Reading a nanobody interface on a single-stranded DNA-binding protein

The target is a single-stranded DNA-binding protein from Bacteroidales, possibly just one domain of it. The site is mostly beta strand with a few loop residues, mixing arginines with aromatic and small polar side chains.

Target sequence: MDRSLNRIELRGNVGQDARINKVGENTVARFNVATNETYKDRSGNLKEETTWHTVTAWNGKGMPDFARIKKGVCVYVLGRLRQNRYTNAEGEEKVFYEVLASRVSLEEP

Starting nanobody: QVQLQESGGGLVQAGGSLRLSCAASGSIYYNDLLTWYRQAPGKQREWVATMYGVDMRFYASSVEGRFTLSRDNAKNTVYLQMNSLKPEDTAVYYCNLDGILEGYWGQGTQVTVSS

In silico complex, binder last:
Amino acid sequence: MDRSLNRIELRGNVGQDARINKVGENTVARFNVATNETYKDRSGNLKEETTWHTVTAWNGKGMPDFARIKKGVCVYVLGRLRQNRYTNAEGEEKVFYEVLASRVSLEEP
Amino acid sequence: QVQLQESGGGLVQAGGSLRLSCAASGSIYYNDLLTWYRQAPGKQREWVATMYGVDMRFYASSVEGRFTLSRDNAKNTVYLQMNSLKPEDTAVYYCNLDGILEGYWGQGTQVTVSS
């Protein structure tokens, strides 16, 4: 019996202060995290690639005080990849990905 | 920049129904929060309902079971279906679209429920 795995781990820097909203009794934080990867191109030159990840964290177990998620802060994120599909007004299908966090940890200086 | 326009308000008898619309001038993404608030005269703005993602819908206890959120992505529009309306639902209803970078407010639409 095969079981699917959907698990994302990130360590990177917050791109802008987290957007924090109260939703009834709940609180949600949304923010971007930059991760960097170094590789060699075909000519042997070191290159750096930055990937931006959209992260959504609902309050609860495994979450910090969301107000501490500030631009430039280093964070560790554990979560899952979530695909969002919709058709816009022009009939175009759009796809957006987010990491739905189950844990967010701040890495102190 | 996104502009929001509410519509669908009006005068209705208690027990009646209205459907409010919040039309956006740009795309509404699934990781945006779309929230309805209401404000009656002399009272603070009250949270009513929030839509997030494909299937997450949140309702204030005062409206749960009577109000339903839905969306039409092709029209960049979110709806609030309000059933079994009561005089205490009388208020100006506002929609708010809150994205990761910025948020937007509509101008409001009046709902008046007569007994």

Numbering runs sequentially along each chain, without an antibody numbering scheme. All structures and binding effects here are computed estimates that experiments would have to confirm. Each round mutates the incumbent, the best design so far, and mutations always refer to the nanobody.

The L33Y+Y52H+V54I+G103F variant is predicted to lose a great deal of affinity. In the incumbent, CDR1 Leu33 rests against target Asn21, Val23 and Arg30, while CDR2 Tyr52 hydrogen-bonds to target Thr56 and Glu98. The variant has no reliable pose, so crowding by Tyr33 is only a guess.

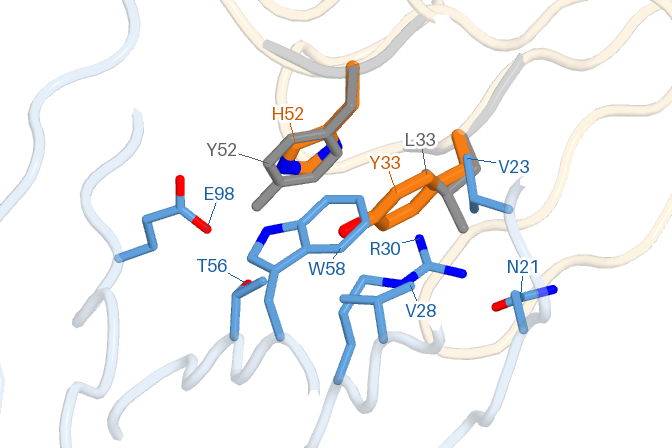
L33Y and Y52H overlaid on the earlier pose near target Val23, Arg30 and Thr56, with old side chains gray, new ones orange and target residues blue. Only one of the repeated predictions is pictured each time, with dashes for its possible hydrogen bonds; the text goes by what most predictions agree on, which may be fewer bonds.

With S27N+L33I, the modelled binder holds far more weakly than the incumbent. CDR1 Ser27 normally lies against target Tyr86. Isoleucine branches closer to the backbone than leucine and may fit position 33 poorly, but no dependable pose emerges to check this.

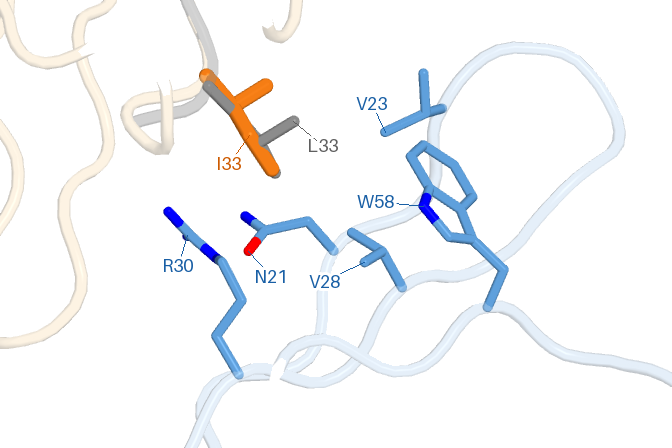
L33I beside target Asn21, Val23 and Arg30.

The predicted effect of S27L+Y29L+F58N+I100Q is very unfavorable, and the pose is uncertain. In the incumbent, Tyr29 meets target Tyr86 and Phe96, Phe58 covers target Val23 and Trp58, and Ile100 lies along target Arg30. Making the last two polar plausibly sacrifices hydrophobic packing.

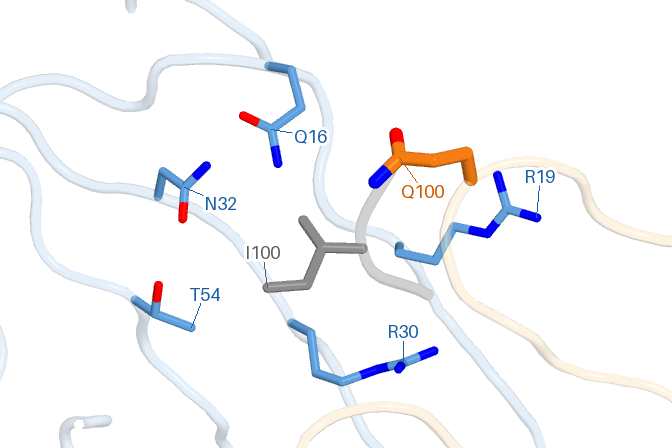
I100Q overlaid on the earlier pose near target Gln16, Arg19 and Arg30.

Against the incumbent, D98Y+G99D likely loses badly on binding. CDR3 Asp98 forms salt bridges with target Arg19 and Arg30 and a hydrogen bond to Asn21, while Gly99 binds Arg19 through a backbone hydrogen bond. The variant cannot be placed reliably, which suggests that an acid one position along is no substitute.

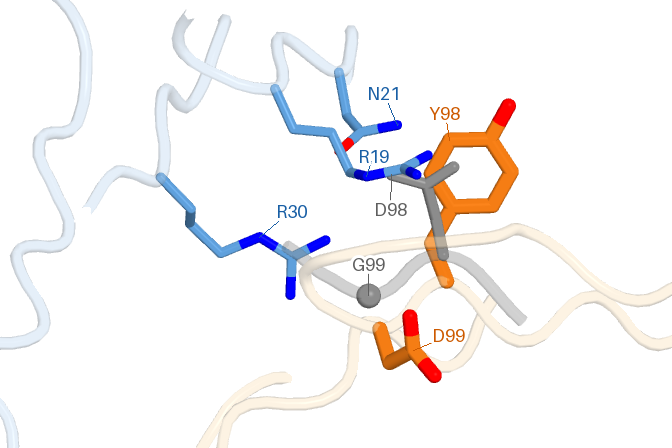
D98Y and G99D with target Arg19, Asn21 and Arg30.

After Y30K+Y52V+G103Y, the binder is expected to show a loss in affinity. Lys30 drops the tyrosine's packing on target Asn84, Arg85 and Tyr86, and Val52 trades its predecessor's hydrogen bonds for contact with target Val23. Tyr103 reaches target Arg19, but the pose shifts and binder Asp55 loses its salt bridge to target Arg82.

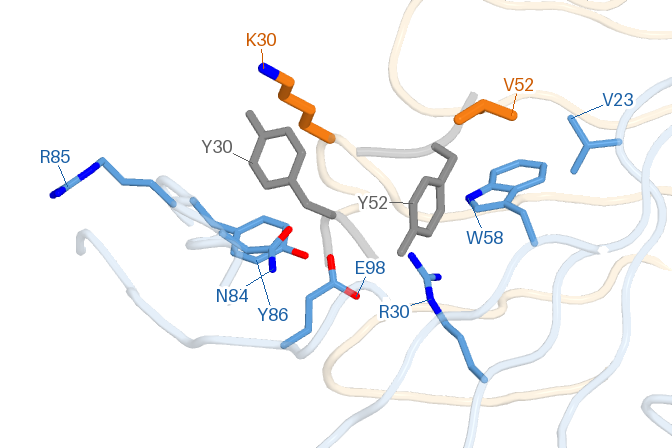
Y52V and Y30K among target Val23, Trp58, Asn84 and Tyr86.

The Y29D+Y30K variant underperforms the incumbent in predicted binding. This time Lys30 keeps the old contacts and adds a hydrogen bond to target Arg85's backbone. Asp29, however, leaves target Tyr86 and only grazes Phe96, so a charge may be a poor match for that aromatic patch.

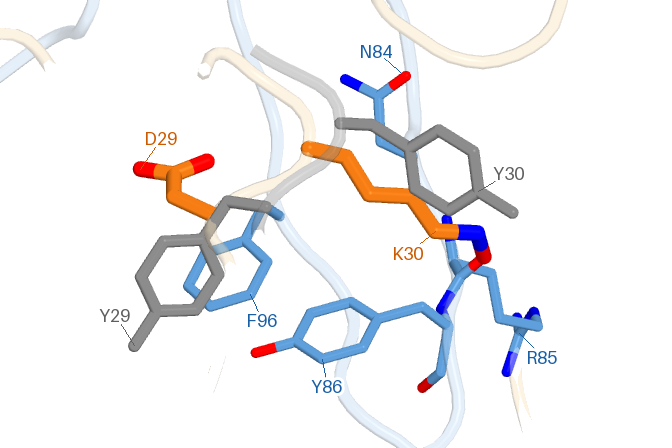
Y30K and Y29D near target Arg85, Tyr86 and Phe96.

The Y29L+Y52K+V54D+I100L variant is expected to lose much of its affinity, with no trustworthy pose. Lys52 replaces a ring lying on target Thr56 and Trp58 with a flexible positive charge near an arginine-rich surface. That is a reasonable suspect, though the four mutations cannot be separated.

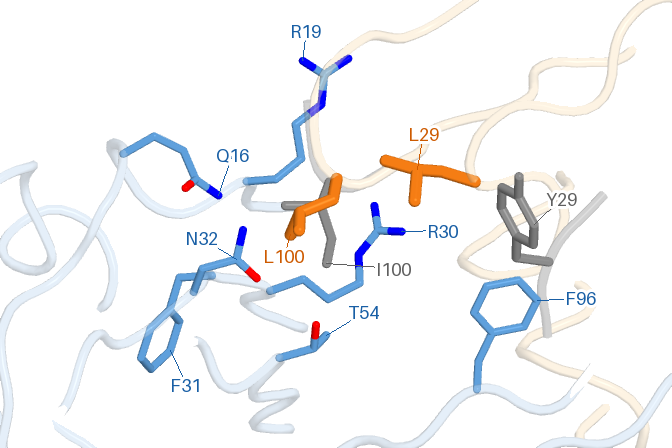
I100L and Y29L overlaid on the earlier pose near target Arg30, Phe31 and Phe96.

G99T+L101Q is predicted to bind more strongly and becomes the incumbent. Both CDR3 positions keep their backbone hydrogen bonds to target Arg19, and Gln101 hydrogen-bonds to target Gln16 where leucine only packed. Binder Ile100 gains a backbone hydrogen bond to Gln16 and contact with target Phe31. Replacing glycine may also steady the loop.

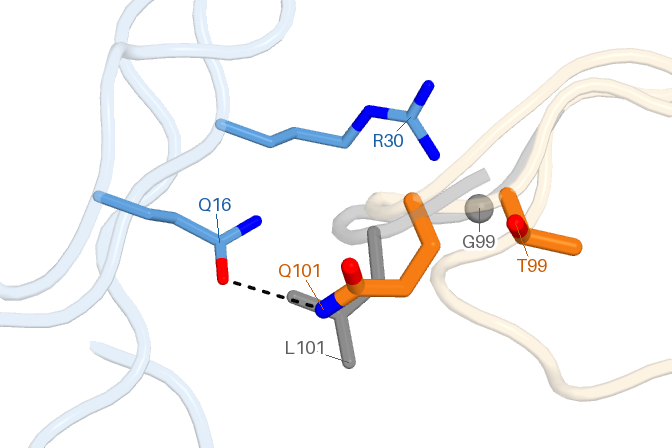
L101Q and G99T with target Gln16 and Arg30.

The computed effect of Y29L+Y30G+Q101Y is favorable, so all three carry forward. Leu29 preserves contact with target Tyr86, while Gly30 gives up most of the old ring's packing. Tyr101 packs against target Gln16 instead of hydrogen-bonding to it and retains the backbone bond to Arg19. The contacts do not readily explain the gain, but neither CDR1 tyrosine seems essential.

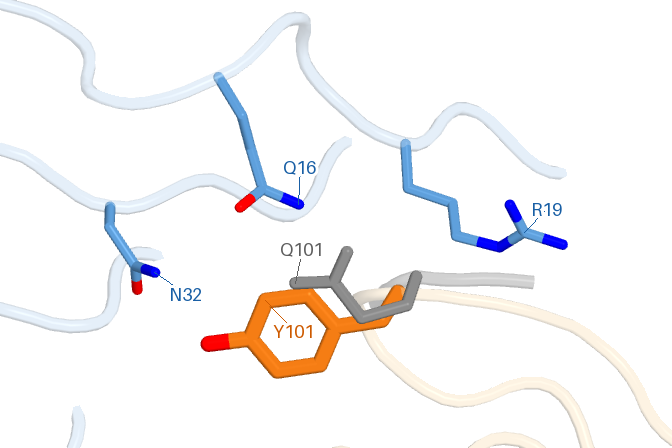
Q101Y beside target Gln16, Arg19 and Asn32.

Against the incumbent, Y52H+V54D+I100L+G103D likely wins on binding and takes its place. Val54 only brushed target Arg82, whereas Asp54 packs on Asn84, makes a backbone hydrogen bond with it and hydrogen-bonds to Arg85's backbone. This may outweigh His52 keeping only the packing on target Thr56. Leu100 stays on target Arg30, and Asp103 remains peripheral. Three of these mutations appeared in earlier losing sets, so context matters.

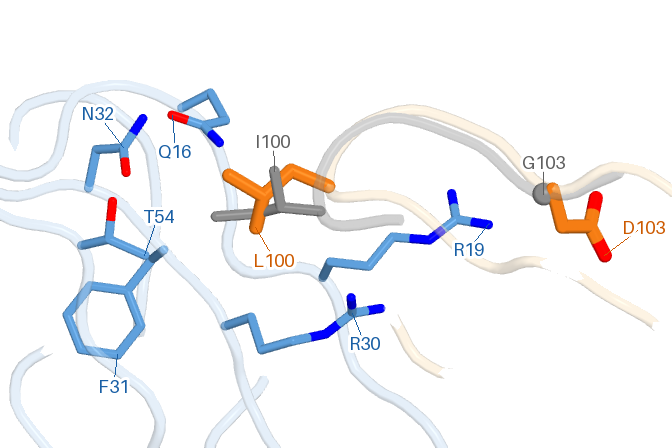
I100L and G103D near target Arg19, Arg30 and Phe31.

After D54E+F58Y+T99S+D103N, the model shows a loss in affinity. Glu54 adds a salt bridge to target Arg85, and Tyr58 keeps the phenylalanine's contacts. But Ser99 lacks the backbone hydrogen bond that Thr99 now makes with target Arg30, and binder Met56 moves from target Trp58 to Arg82. An extra salt bridge does not guarantee a better design.

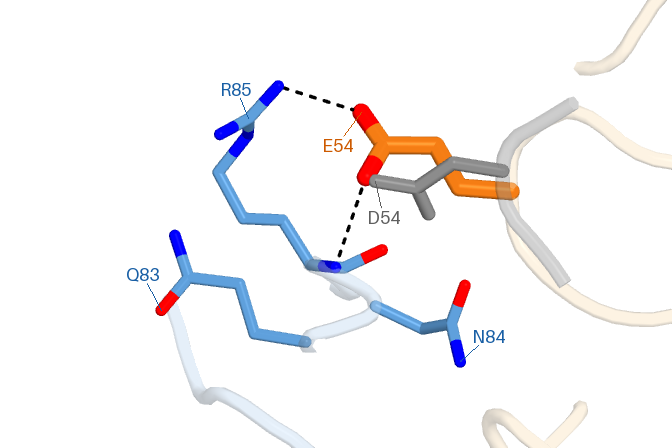
D54E alongside target Gln83, Asn84 and Arg85.

The T50Q+T99I+L100I variant falls far short of the incumbent in predicted binding, and its pose is unresolved. Thr50 sits against target Val23, where glutamine may be too long, and Ile99 removes a hydroxyl beside Asp98. Ile100 worked in earlier incumbents, making it a weaker suspect.

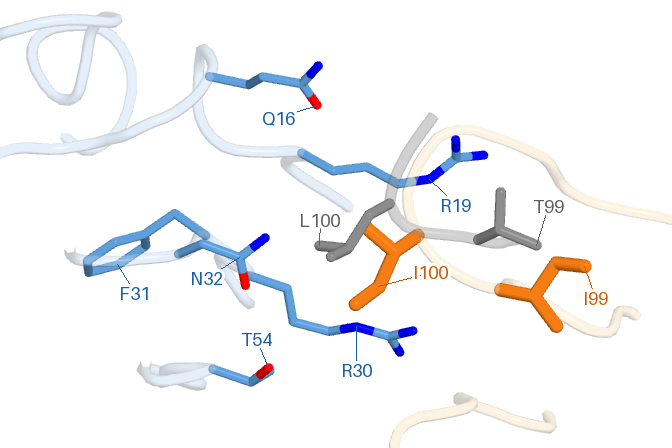
L100I and T99I near target Arg19, Arg30 and Phe31.

The S27T+G53P+D103N variant is predicted to lose affinity heavily, with no convincing pose. In this incumbent, Ser27 hydrogen-bonds to target Thr87's backbone and Gly53 skims target Asn84. Proline restricts the backbone and could distort CDR2 just before Asp54.

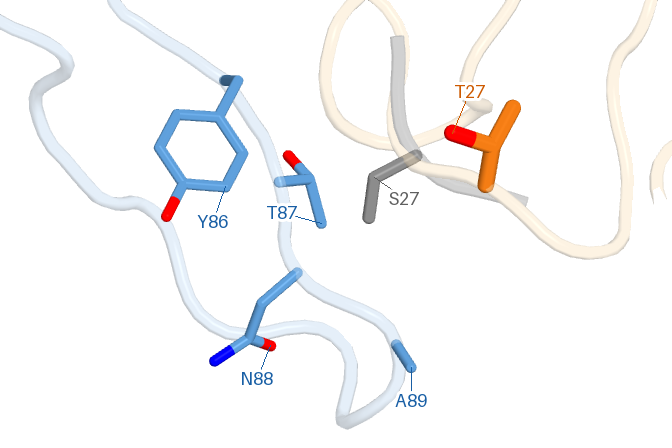
S27T overlaid on the earlier pose near target Tyr86, Thr87 and Asn88.

With N31R+D32N, the computed binding is weaker than the incumbent's. CDR1 Arg31 hydrogen-bonds to target Thr54 and stays on Phe96, but loses the backbone hydrogen bond to Arg30, while position 32 remains marginal. Binder Leu29 and Asp54 also shed contacts, suggesting that the long arginine or the added positive charge unsettles the fit.

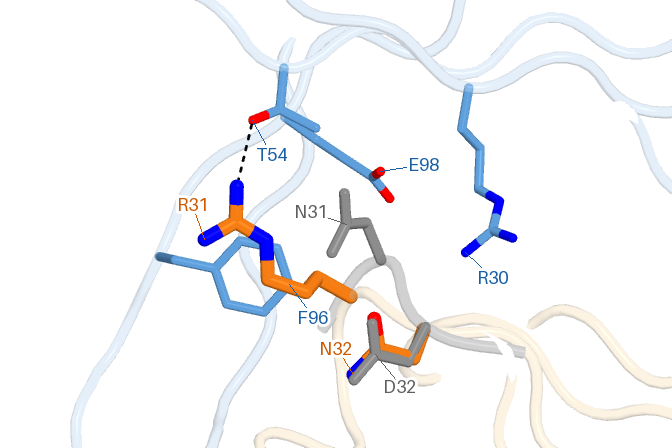
N31R and D32N among target Arg30, Thr54, Phe96 and Glu98.

The modelled effect of H52N+T99V is strongly unfavorable. Asn52 leaves target Thr56, and Val99, threonine's shape without the hydroxyl, keeps the backbone bond to target Arg19 but loses the one to Arg30. Binder Asp54 abandons target Asn84 for a salt bridge with Arg82, landing close to Glu98, where like charges probably repel.

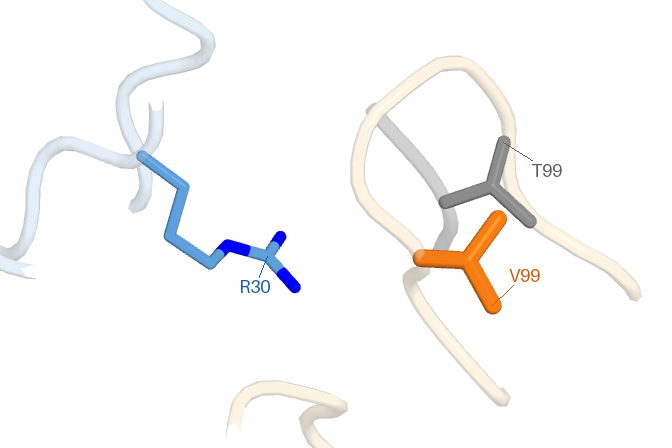
T99V next to target Arg30.

Against the incumbent, G30T+L33F+G53L likely loses by a wide margin, and no pose is credible. Both glycines lie near target Asn84, and Leu33 packs against target Asn21 and Arg30. All three replacements add bulk, so crowding is plausible.

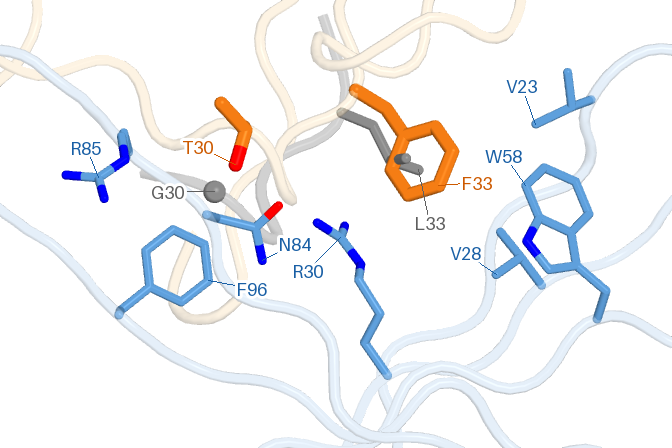
L33F and G30T near target Val23, Arg30, Asn84 and Phe96.

After S27K+G30N+Y101G+D103Y, the binder is expected to show a steep loss in affinity. Lys27 swaps the hydrogen bond to target Thr87 for packing on Tyr86, and Asn30 gains contact with target Asn84 and Phe96. Gly101 loses both the packing on target Gln16 and the backbone bond to Arg19, and binder Asp54 loses its hydrogen bonds. Both CDR2 and CDR3 appear to loosen.

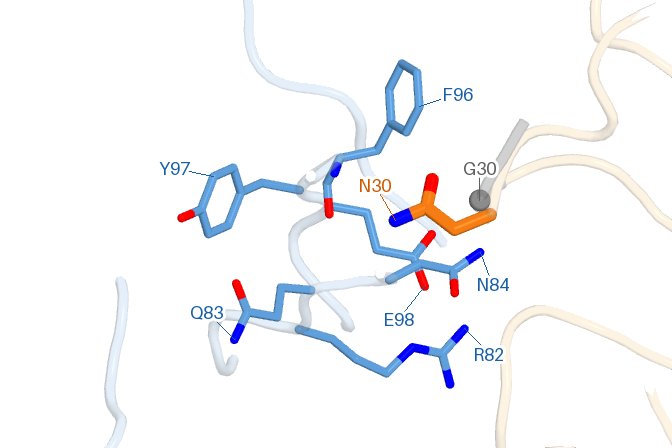
G30N near target Arg82, Asn84 and Phe96.

The best design overall is the round ten incumbent, carrying Y29L+Y30G+Y52H+V54D+G99T+I100L+L101Y+G103D. It is predicted to bind far better than the start, with a confidently modelled interface.

Final nanobody: QVQLQESGGGLVQAGGSLRLSCAASGSILGNDLLTWYRQAPGKQREWVATMHGDDMRFYASSVEGRFTLSRDNAKNTVYLQMNSLKPEDTAVYYCNLDTLYEDYWGQGTQVTVSS

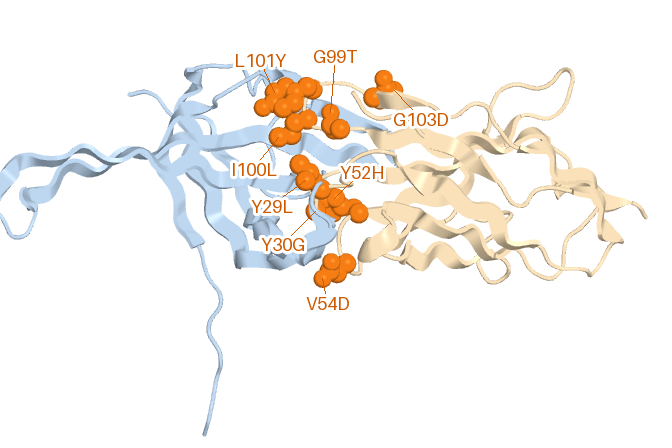
The final complex, with the target pale blue, the binder pale orange and side chains that differ from the start as orange spheres.

So what does this target want? The predictions favor a CDR3 with acidic Asp98 between target Arg19 and Arg30, threonine at 99, an aliphatic side chain at 100 and a residue at 101 large enough to reach target Gln16. In CDR2 they favor a ring at 52 against target Thr56, a short acid at 54 by target Asn84 and Arg85, and Asp55 paired with target Arg82. Binder Trp47, Thr50, Met56 and Phe58 cover the patch formed by target Val23 and Trp58. In CDR1 they favor small Ser27, hydrophobic Leu29 on target Tyr86, glycine at 30, and Asn31 and Leu33 beside target Arg30.

The predictions disfavor sets that replace Ser27, Leu33, Gly53 or Asp98, remove the ring at 52, or add lysine or arginine to CDR1. Since every round changes several residues together, these are patterns across combinations, and no single mutation's effect is established.